Mutating a minibinder against a Bacteroides protein

The target was a carboxypeptidase regulatory-like domain-containing protein from Bacteroides.

Target sequence: MKQMVYLFILLLMGTVATSAQSNSSRLSVRGRILNEERQPIEFANIVLLSTDSIFIEGTCSSGDGSFEIVPPTHGEYLLQITSIGYKSLCRSCRSGDTDDWILEAD

Starting minibinder: SEEERRKKAERATENFELFVDEYGKEEKWLEKGIKYLERYKKESGGYQKEKFEELIKKAKELLEKAKEENQ

Co-folded model of the target and the binder:
């Protein structure tokens, strides 16, 4: 039983193009962090907060500006994005959202 | 290119300093931040090596403090 689950995870990693389902994938907030010229911003700080602004999780953007952060449950959250040289951005989001985020130069 | 690699390293170290100041006291985030810094130190090709090592050392010290407070 447990070995079959590990084999499915390995197959998902090797064949990302297949329609594999996981609960964490459905919860993920994904997107890209871009500047006003729609160029990717790497190493932007991305923080997931509760609607009461309590820290839940953090990550940073990759070289293509992409990020993924996984909330603990379905629901509404706040996403705070900061990077040197840019104005901070803080907006509501929902579990499972995929969206691009534009940072304005400071 | 070499300039692109240099800019990446500068952004990574500067943005991680922001992390440490605002959110770097959270044990789970410190663990993730150290892994990011070590990866990006390798990817920088040696640029700002001393800065990366300083930040990693600081982050590890903060992590040890956080673990001691949980006991």
């Amino acid at each position: 039983m447990k070995q079959m689950v590990y084999l499915f995870i390995l197959l998902l990693m090797g064949t990302v193009a297949t329609s594999a389902q996981s609960n964490s994938s459905r919860l993920s907030v994904r997107g890209r962090i871009l500047n006003e010229e729609r160029q990717p911003i790497e190493f932007a700080n991305i923080v997931l907060l509760s609607t009461d602004s309590i820290f839940i999780e953090g990550t940073c953007s990759s070289g293509d500006g992409s990020f993924e952060i996984v909330p603990p449950t379905h629901g509404e959250y706040l996403l705070q994005i900061t990077s040197i040289g840019y104005k901070s951005l803080c907006r509501s989001c929902r579990s499972g959202d995929t969206d691009d985020w534009i940072l304005e130069a400071d | 290119s070499e300039e692109e690699r240099r800019k990446k390293a500068e952004r990574a170290t500067e943005n991680f300093e922001l992390f440490v100041d605002e959110y770097g006291k959270e044990e789970k985030w410190l663990e993730k931040g150290i892994k990011y810094l070590e990866r990006y130190k390798k990817e920088s090709g040696g640029y700002q090596k001393e800065k990366f090592e300083e930040l990693i050392k600081k982050a590890k010290e903060l992590l040890e403090k956080a673990k001691e407070e949980n006991q």

All structures and binding changes were computed, not measured, and reflect how a structure prediction model scored each variant's interface.

In round 1, Lys32→Arg in the binder's second helix left predicted binding about the same and was not kept. Neither version could be placed reliably on the target, so there were no dependable contacts to compare.

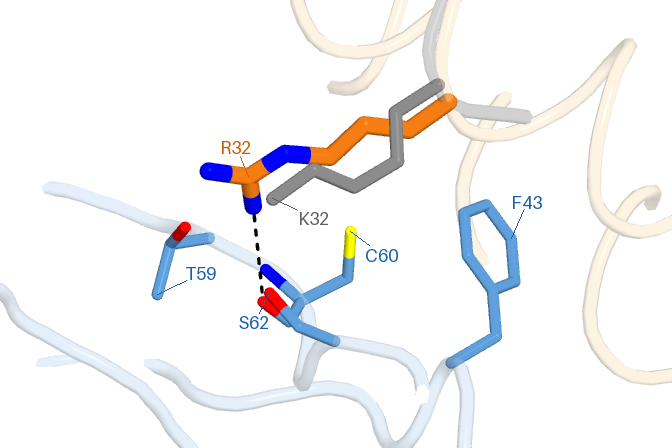
Lys32→Arg near target Phe43, Thr59, Cys60 and Ser62, with the old binder laid onto the new pose (old side chain gray, new one orange, target residues blue). Throughout, dashed lines are the polar contacts of just the one model drawn; the text goes by what most predictions agree on, which may be fewer bonds.

Round 2 combined Asn15→Tyr in the first helix with Tyr40→Phe in the second, and was predicted to bind worse than the start. The binder's placement remained uncertain, so contacts could not explain the loss. Both mutations were dropped.

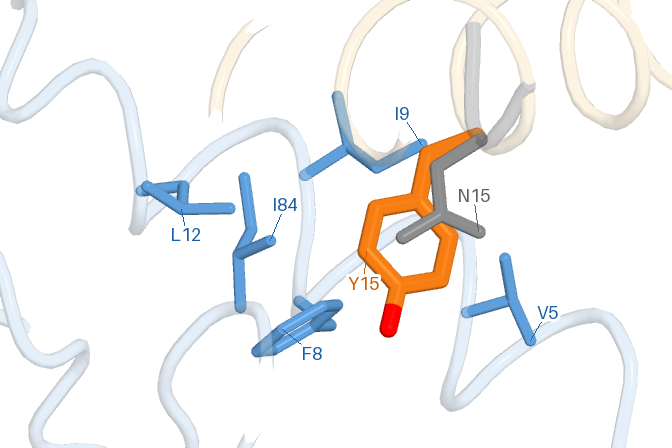
Asn15→Tyr near target Val5, Phe8, Ile9, Leu12 and Ile84, with the old binder laid onto the new pose.

Round 3 paired Lys8→Arg in the first helix with Gln71→Asn at the C-terminus, and was predicted to bind better. The binder now took a defined position, with Arg8 lying against target Glu42 and Phe43 and forming a salt bridge to the glutamate. Arginine's flat, charged end suits an acid beside an aromatic ring. Binder Asn71 made no lasting contact, making Arg8 the likelier cause, though neither mutation was tested alone. This became the best design so far.

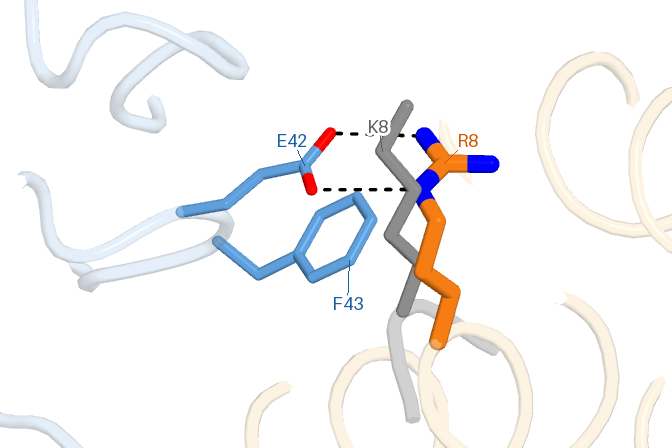
Lys8→Arg beside target Glu42 and Phe43.

In round 4, Phe19→Asn in the first helix was expected to enhance affinity greatly. Phenylalanine had rested against target Asn45; asparagine kept that contact and added a hydrogen bond to target Thr82, suggesting that a small polar group suited this polar patch on the strands. Elsewhere, binder Lys28 gained contact with target Phe55, and binder Trp29 a hydrogen bond to target Asn45. Binder Asn15 lost its links to target Asn45 and Ser83, and binder Leu18 its contact with target Thr82. The mutation was kept.

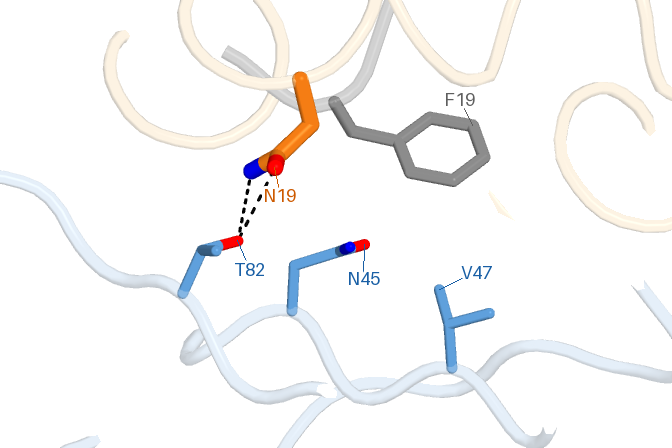
Phe19→Asn among target Asn45, Val47 and Thr82.

Round 5 made Leu18→Glu and Tyr23→Phe in the first helix and Lys32→Val in the second, a set predicted to be severely damaging. Leu18 had touched target Ser83 and Ile84, Tyr23 had covered target Val47 and Phe55 while hydrogen bonding to Gln80, and Lys32 had bonded to the backbone of target Gly58. The variant had no reliable placement and was discarded. A charge beside a hydrophobic residue, or either missing hydrogen bond donor, could have been responsible.

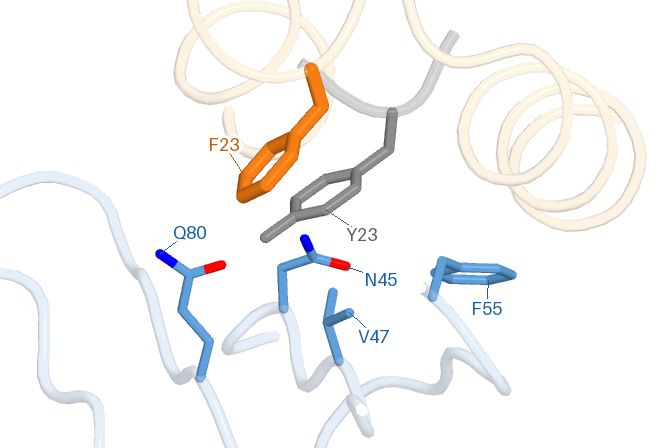
Tyr23→Phe with target Asn45, Val47, Phe55 and Gln80.

Round 6 introduced Arg11→Tyr and Asn19→Thr in the first helix, and was far inferior by the score. Arg11 had hydrogen bonded to target Ser83 and the backbone of Glu42, and Asn19 to target Thr82; afterward the model could not settle on a binding position. Tyrosine may have failed to replace arginine's donors, or branched threonine may have fitted poorly. Neither was retained.

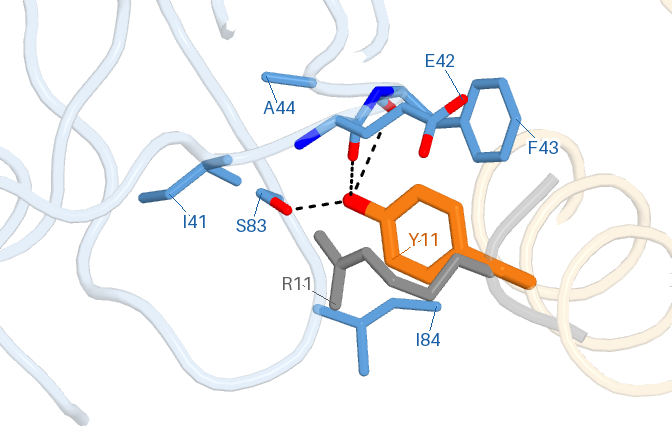
Arg11→Tyr near target Glu42, Phe43, Ser83 and Ile84.

In round 7, Asn19→Ser was predicted to be tolerated, with little change in binding. Serine still touched target Asn45 and hydrogen bonded to both it and Thr82, while binder Asn15 regained contact with target Ser83. Another small polar residue could apparently do the same job, but the best design so far kept Asn19.

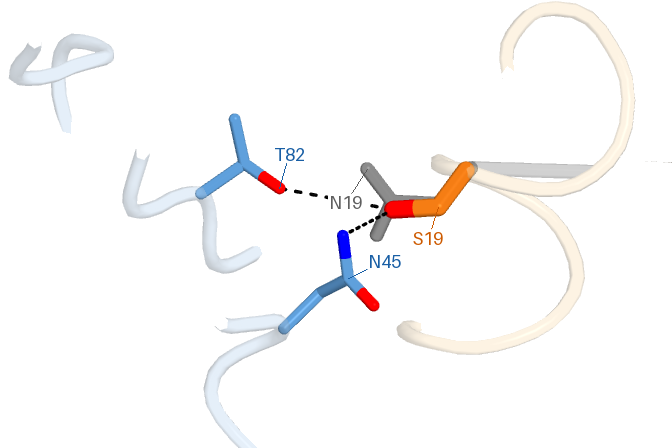
Asn19→Ser beside target Asn45 and Thr82.

Arg8→Asn, in round 8, was expected to reduce affinity sharply and was dropped. Arginine had lain along target Glu42 and Phe43, whereas the asparagine variant had no dependable position. The short, neutral side chain probably lacked the reach and charge that this site favored.

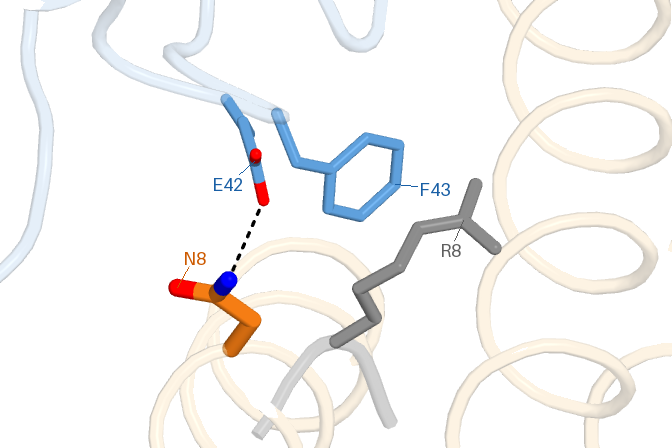
Arg8→Asn beside target Glu42 and Phe43.

In round 9, Lys32→Asn was predicted to be advantageous. Asparagine preserved the hydrogen bond to the backbone of target Gly58 and added one to Glu57, so its compact amide seemed well matched to this strand. Binder Tyr36 also came against target Thr59, although binder Arg8 no longer rested on target Glu42. This became the best design so far.

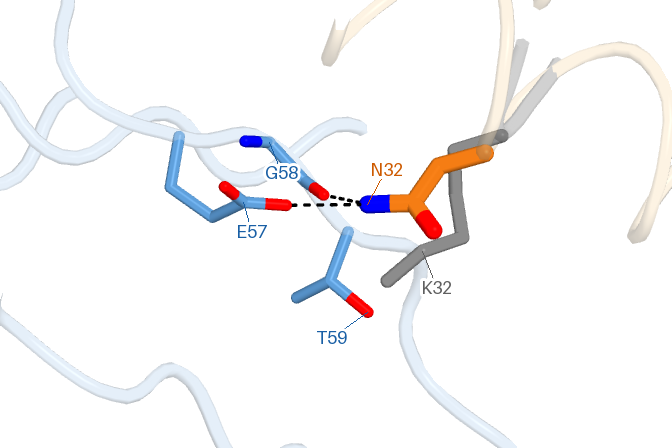
Lys32→Asn alongside target Glu57, Gly58 and Thr59.

Round 10 tried Gly33→Ala in the second helix, which was predicted to bind worse and was not kept. Neither residue touched the target consistently, so direct contacts offered no explanation. The added methyl group might have disturbed the binder's own packing.

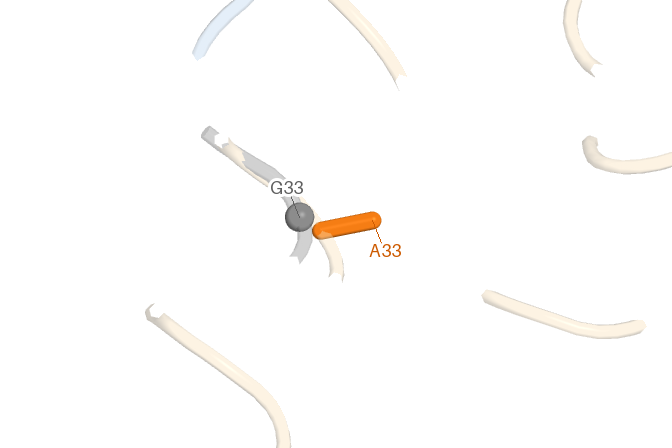
Gly33→Ala, with no target residue near enough to be drawn.

Round 11 joined Glu22→Ser in the first helix to Lys28→Leu in the second, and was predicted to bind much worse. Glu22 had only grazed target Gln80, and serine made no lasting contact. Leucine kept Lys28's contact with target Phe55 but could not form its salt bridge to target Glu57. Binder Asn32 also lost its bond to that glutamate, and binder Tyr36 its packing against target Thr59. The missing positive charge was a plausible cause, though not isolated. Both mutations were discarded.

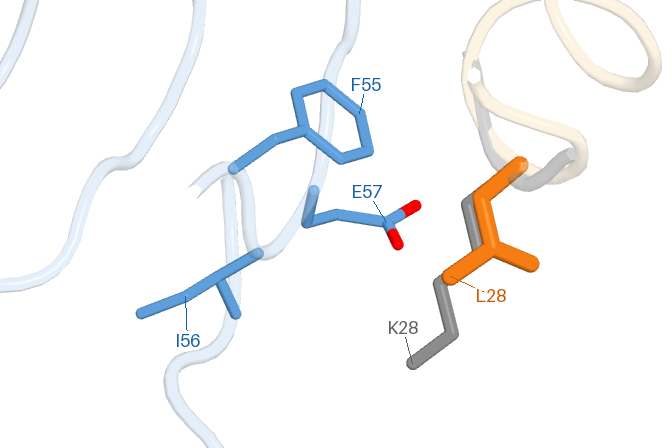
Lys28→Leu near target Phe55, Ile56 and Glu57.

In round 12, Glu22→Lys with Gly33→Ala was inferior by the score and was set aside. Lys22 turned a marginal contact with target Gln80 into a hydrogen bond, while Ala33 again had no stable target partner. Because Gly33→Ala had been unfavorable alone, it may have accounted for the loss, which the new bond did not overcome.

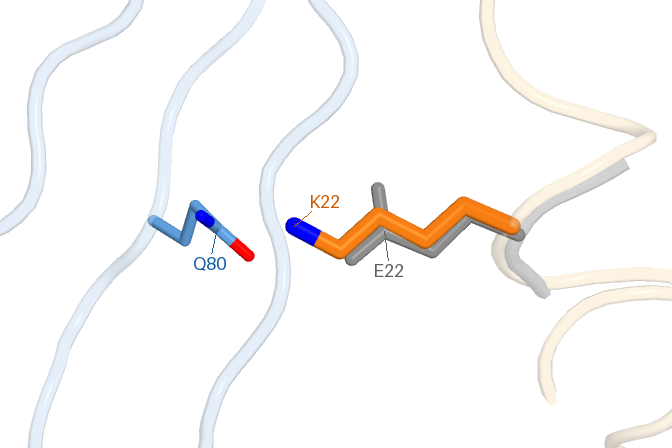
Glu22→Lys beside target Gln80.

Val20→Ile in the first helix, in round 13, was predicted to be neutral. Neither side chain engaged the target steadily, which probably explained why an extra carbon mattered little. Val20 stayed.

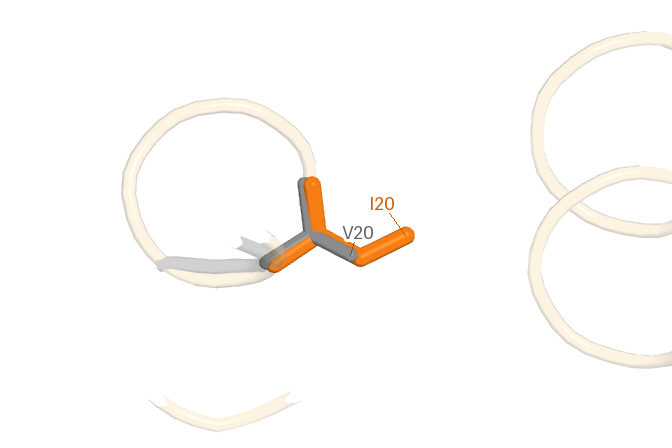
Val20→Ile, with no target residue close enough to show.

In round 14, Tyr36→Leu in the second helix left expected affinity essentially unchanged and was not adopted. Tyrosine had touched target Thr59 and Cys60 and hydrogen bonded to the threonine. Leucine kept only the Cys60 contact, and binder Asn32 lost its bond to target Glu57. Those lost interactions therefore appeared dispensable.

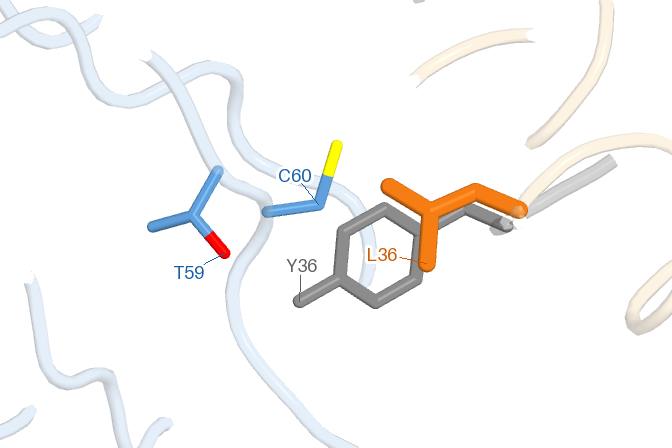
Tyr36→Leu beside target Thr59 and Cys60.

Round 15 tested Lys28→His, which was predicted to be strongly damaging and was dropped. Histidine touched and hydrogen bonded to target Glu57, but lacked lysine's salt bridge to it and contact with target Phe55. Since histidine is mostly uncharged, this result and the earlier leucine variant both suggested that position 28 needed a positive charge.

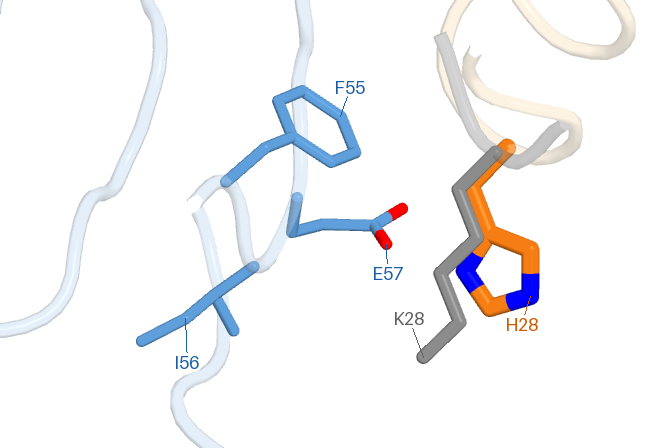
Lys28→His near target Phe55, Ile56 and Glu57.

Round 16 combined Tyr23→Phe with Glu26→Asn in the loop between the helices, and was expected to reduce affinity greatly. Both original residues had leaned on target Phe55, and the tyrosine had bonded to target Gln80. The variant could not be placed with confidence and was rejected. Removing the tyrosine hydroxyl had now twice accompanied a large loss, although other mutations were present each time.

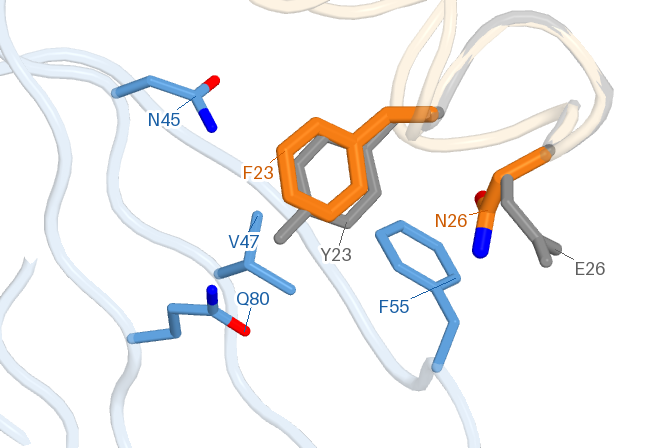
Tyr23→Phe and Glu26→Asn near target Asn45, Val47, Phe55 and Gln80, with the variant laid onto the earlier design's pose.

Round 17 made Lys28→Arg, Asn32→Arg and Tyr36→Asn along the second helix, and was superior by the score. Arg28 kept the salt bridge to target Glu57 and lay against that residue instead of Phe55. Arg32 exchanged hydrogen bonds to target Glu57 and Gly58 for a second salt bridge to Glu57. Asn36 lost target Thr59 and only brushed Cys60, while binder Trp29 settled against target Asn45. The paired charges plausibly helped, but no mutation could be credited separately. Arg32 had made no difference in round 1, so any benefit probably depended on the surrounding interface. All three were carried forward.

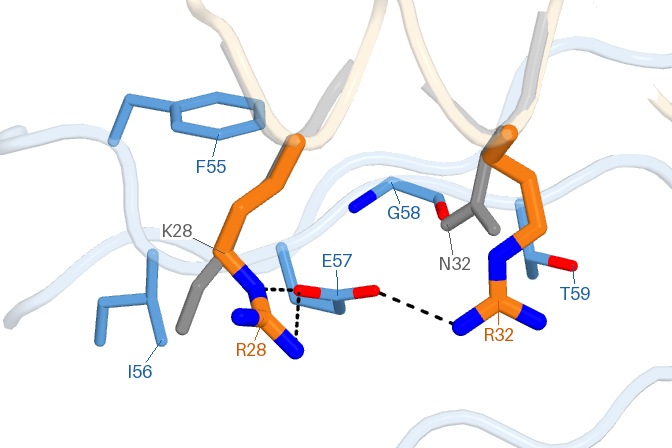
Lys28→Arg and Asn32→Arg along target Phe55, Ile56, Glu57, Gly58 and Thr59.

In round 18, Tyr23→Arg was predicted to bind far worse and was not kept. Tyrosine had spanned target Val47, Phe55 and Gln80, and with arginine no reliable binding position emerged. Arginine can donate hydrogen bonds, but a flexible, charged chain was probably a poor substitute for a ring on this hydrophobic patch.

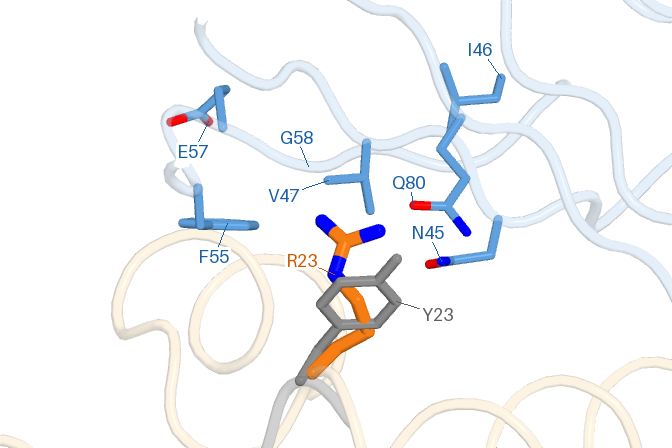
Tyr23→Arg near target Val47, Phe55, Glu57 and Gln80, with the variant laid onto the earlier design's pose.

The best design overall came from round 17 and was predicted to bind far better than the start, with a confidently modelled interface. Its net mutations were Lys8→Arg, Phe19→Asn, Lys28→Arg, Lys32→Arg, Tyr36→Asn and Gln71→Asn.

Final minibinder: SEEERRKRAERATENFELNVDEYGKEERWLERGIKNLERYKKESGGYQKEKFEELIKKAKELLEKAKEENN

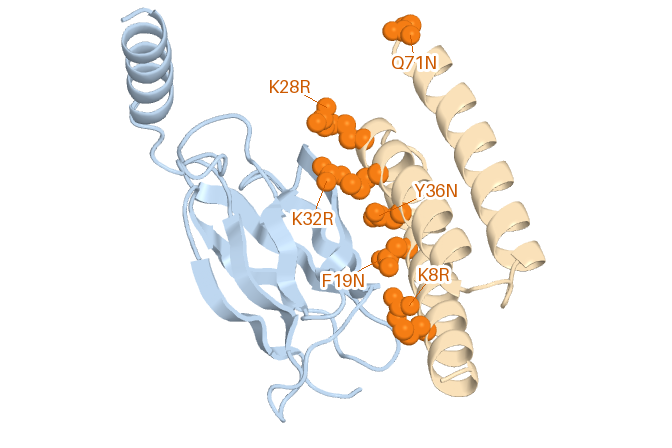
The whole final complex, with the target pale blue, the binder pale orange and side chains that differ from the start as orange spheres.

The predictions favored a binder whose first helix covered target Phe43 and Ile84. Binder Arg8, Arg11, Ala12 and Asn15, joined by Tyr40 from the second helix, surrounded the phenylalanine, while binder Glu14, Asn15 and Leu18 met the isoleucine. Arginine was preferred at position 8, where it could also pair with target Glu42. Position 19 favored a small polar residue, asparagine or serine, facing target Asn45 and Thr82. Position 23 favored tyrosine, with a ring for target Val47 and Phe55 and a hydroxyl for Gln80. On the second helix, Trp29 spanned target Asn45 and Phe55, while target Glu57 was best met by lysine or arginine at position 28 and asparagine or arginine at 32.

Binder positions 20 and 36 allowed some variation. The predictions argued against asparagine at 8, phenylalanine at 19, replacing Tyr23, removing the positive charge at 28, and enlarging Gly33 even to alanine.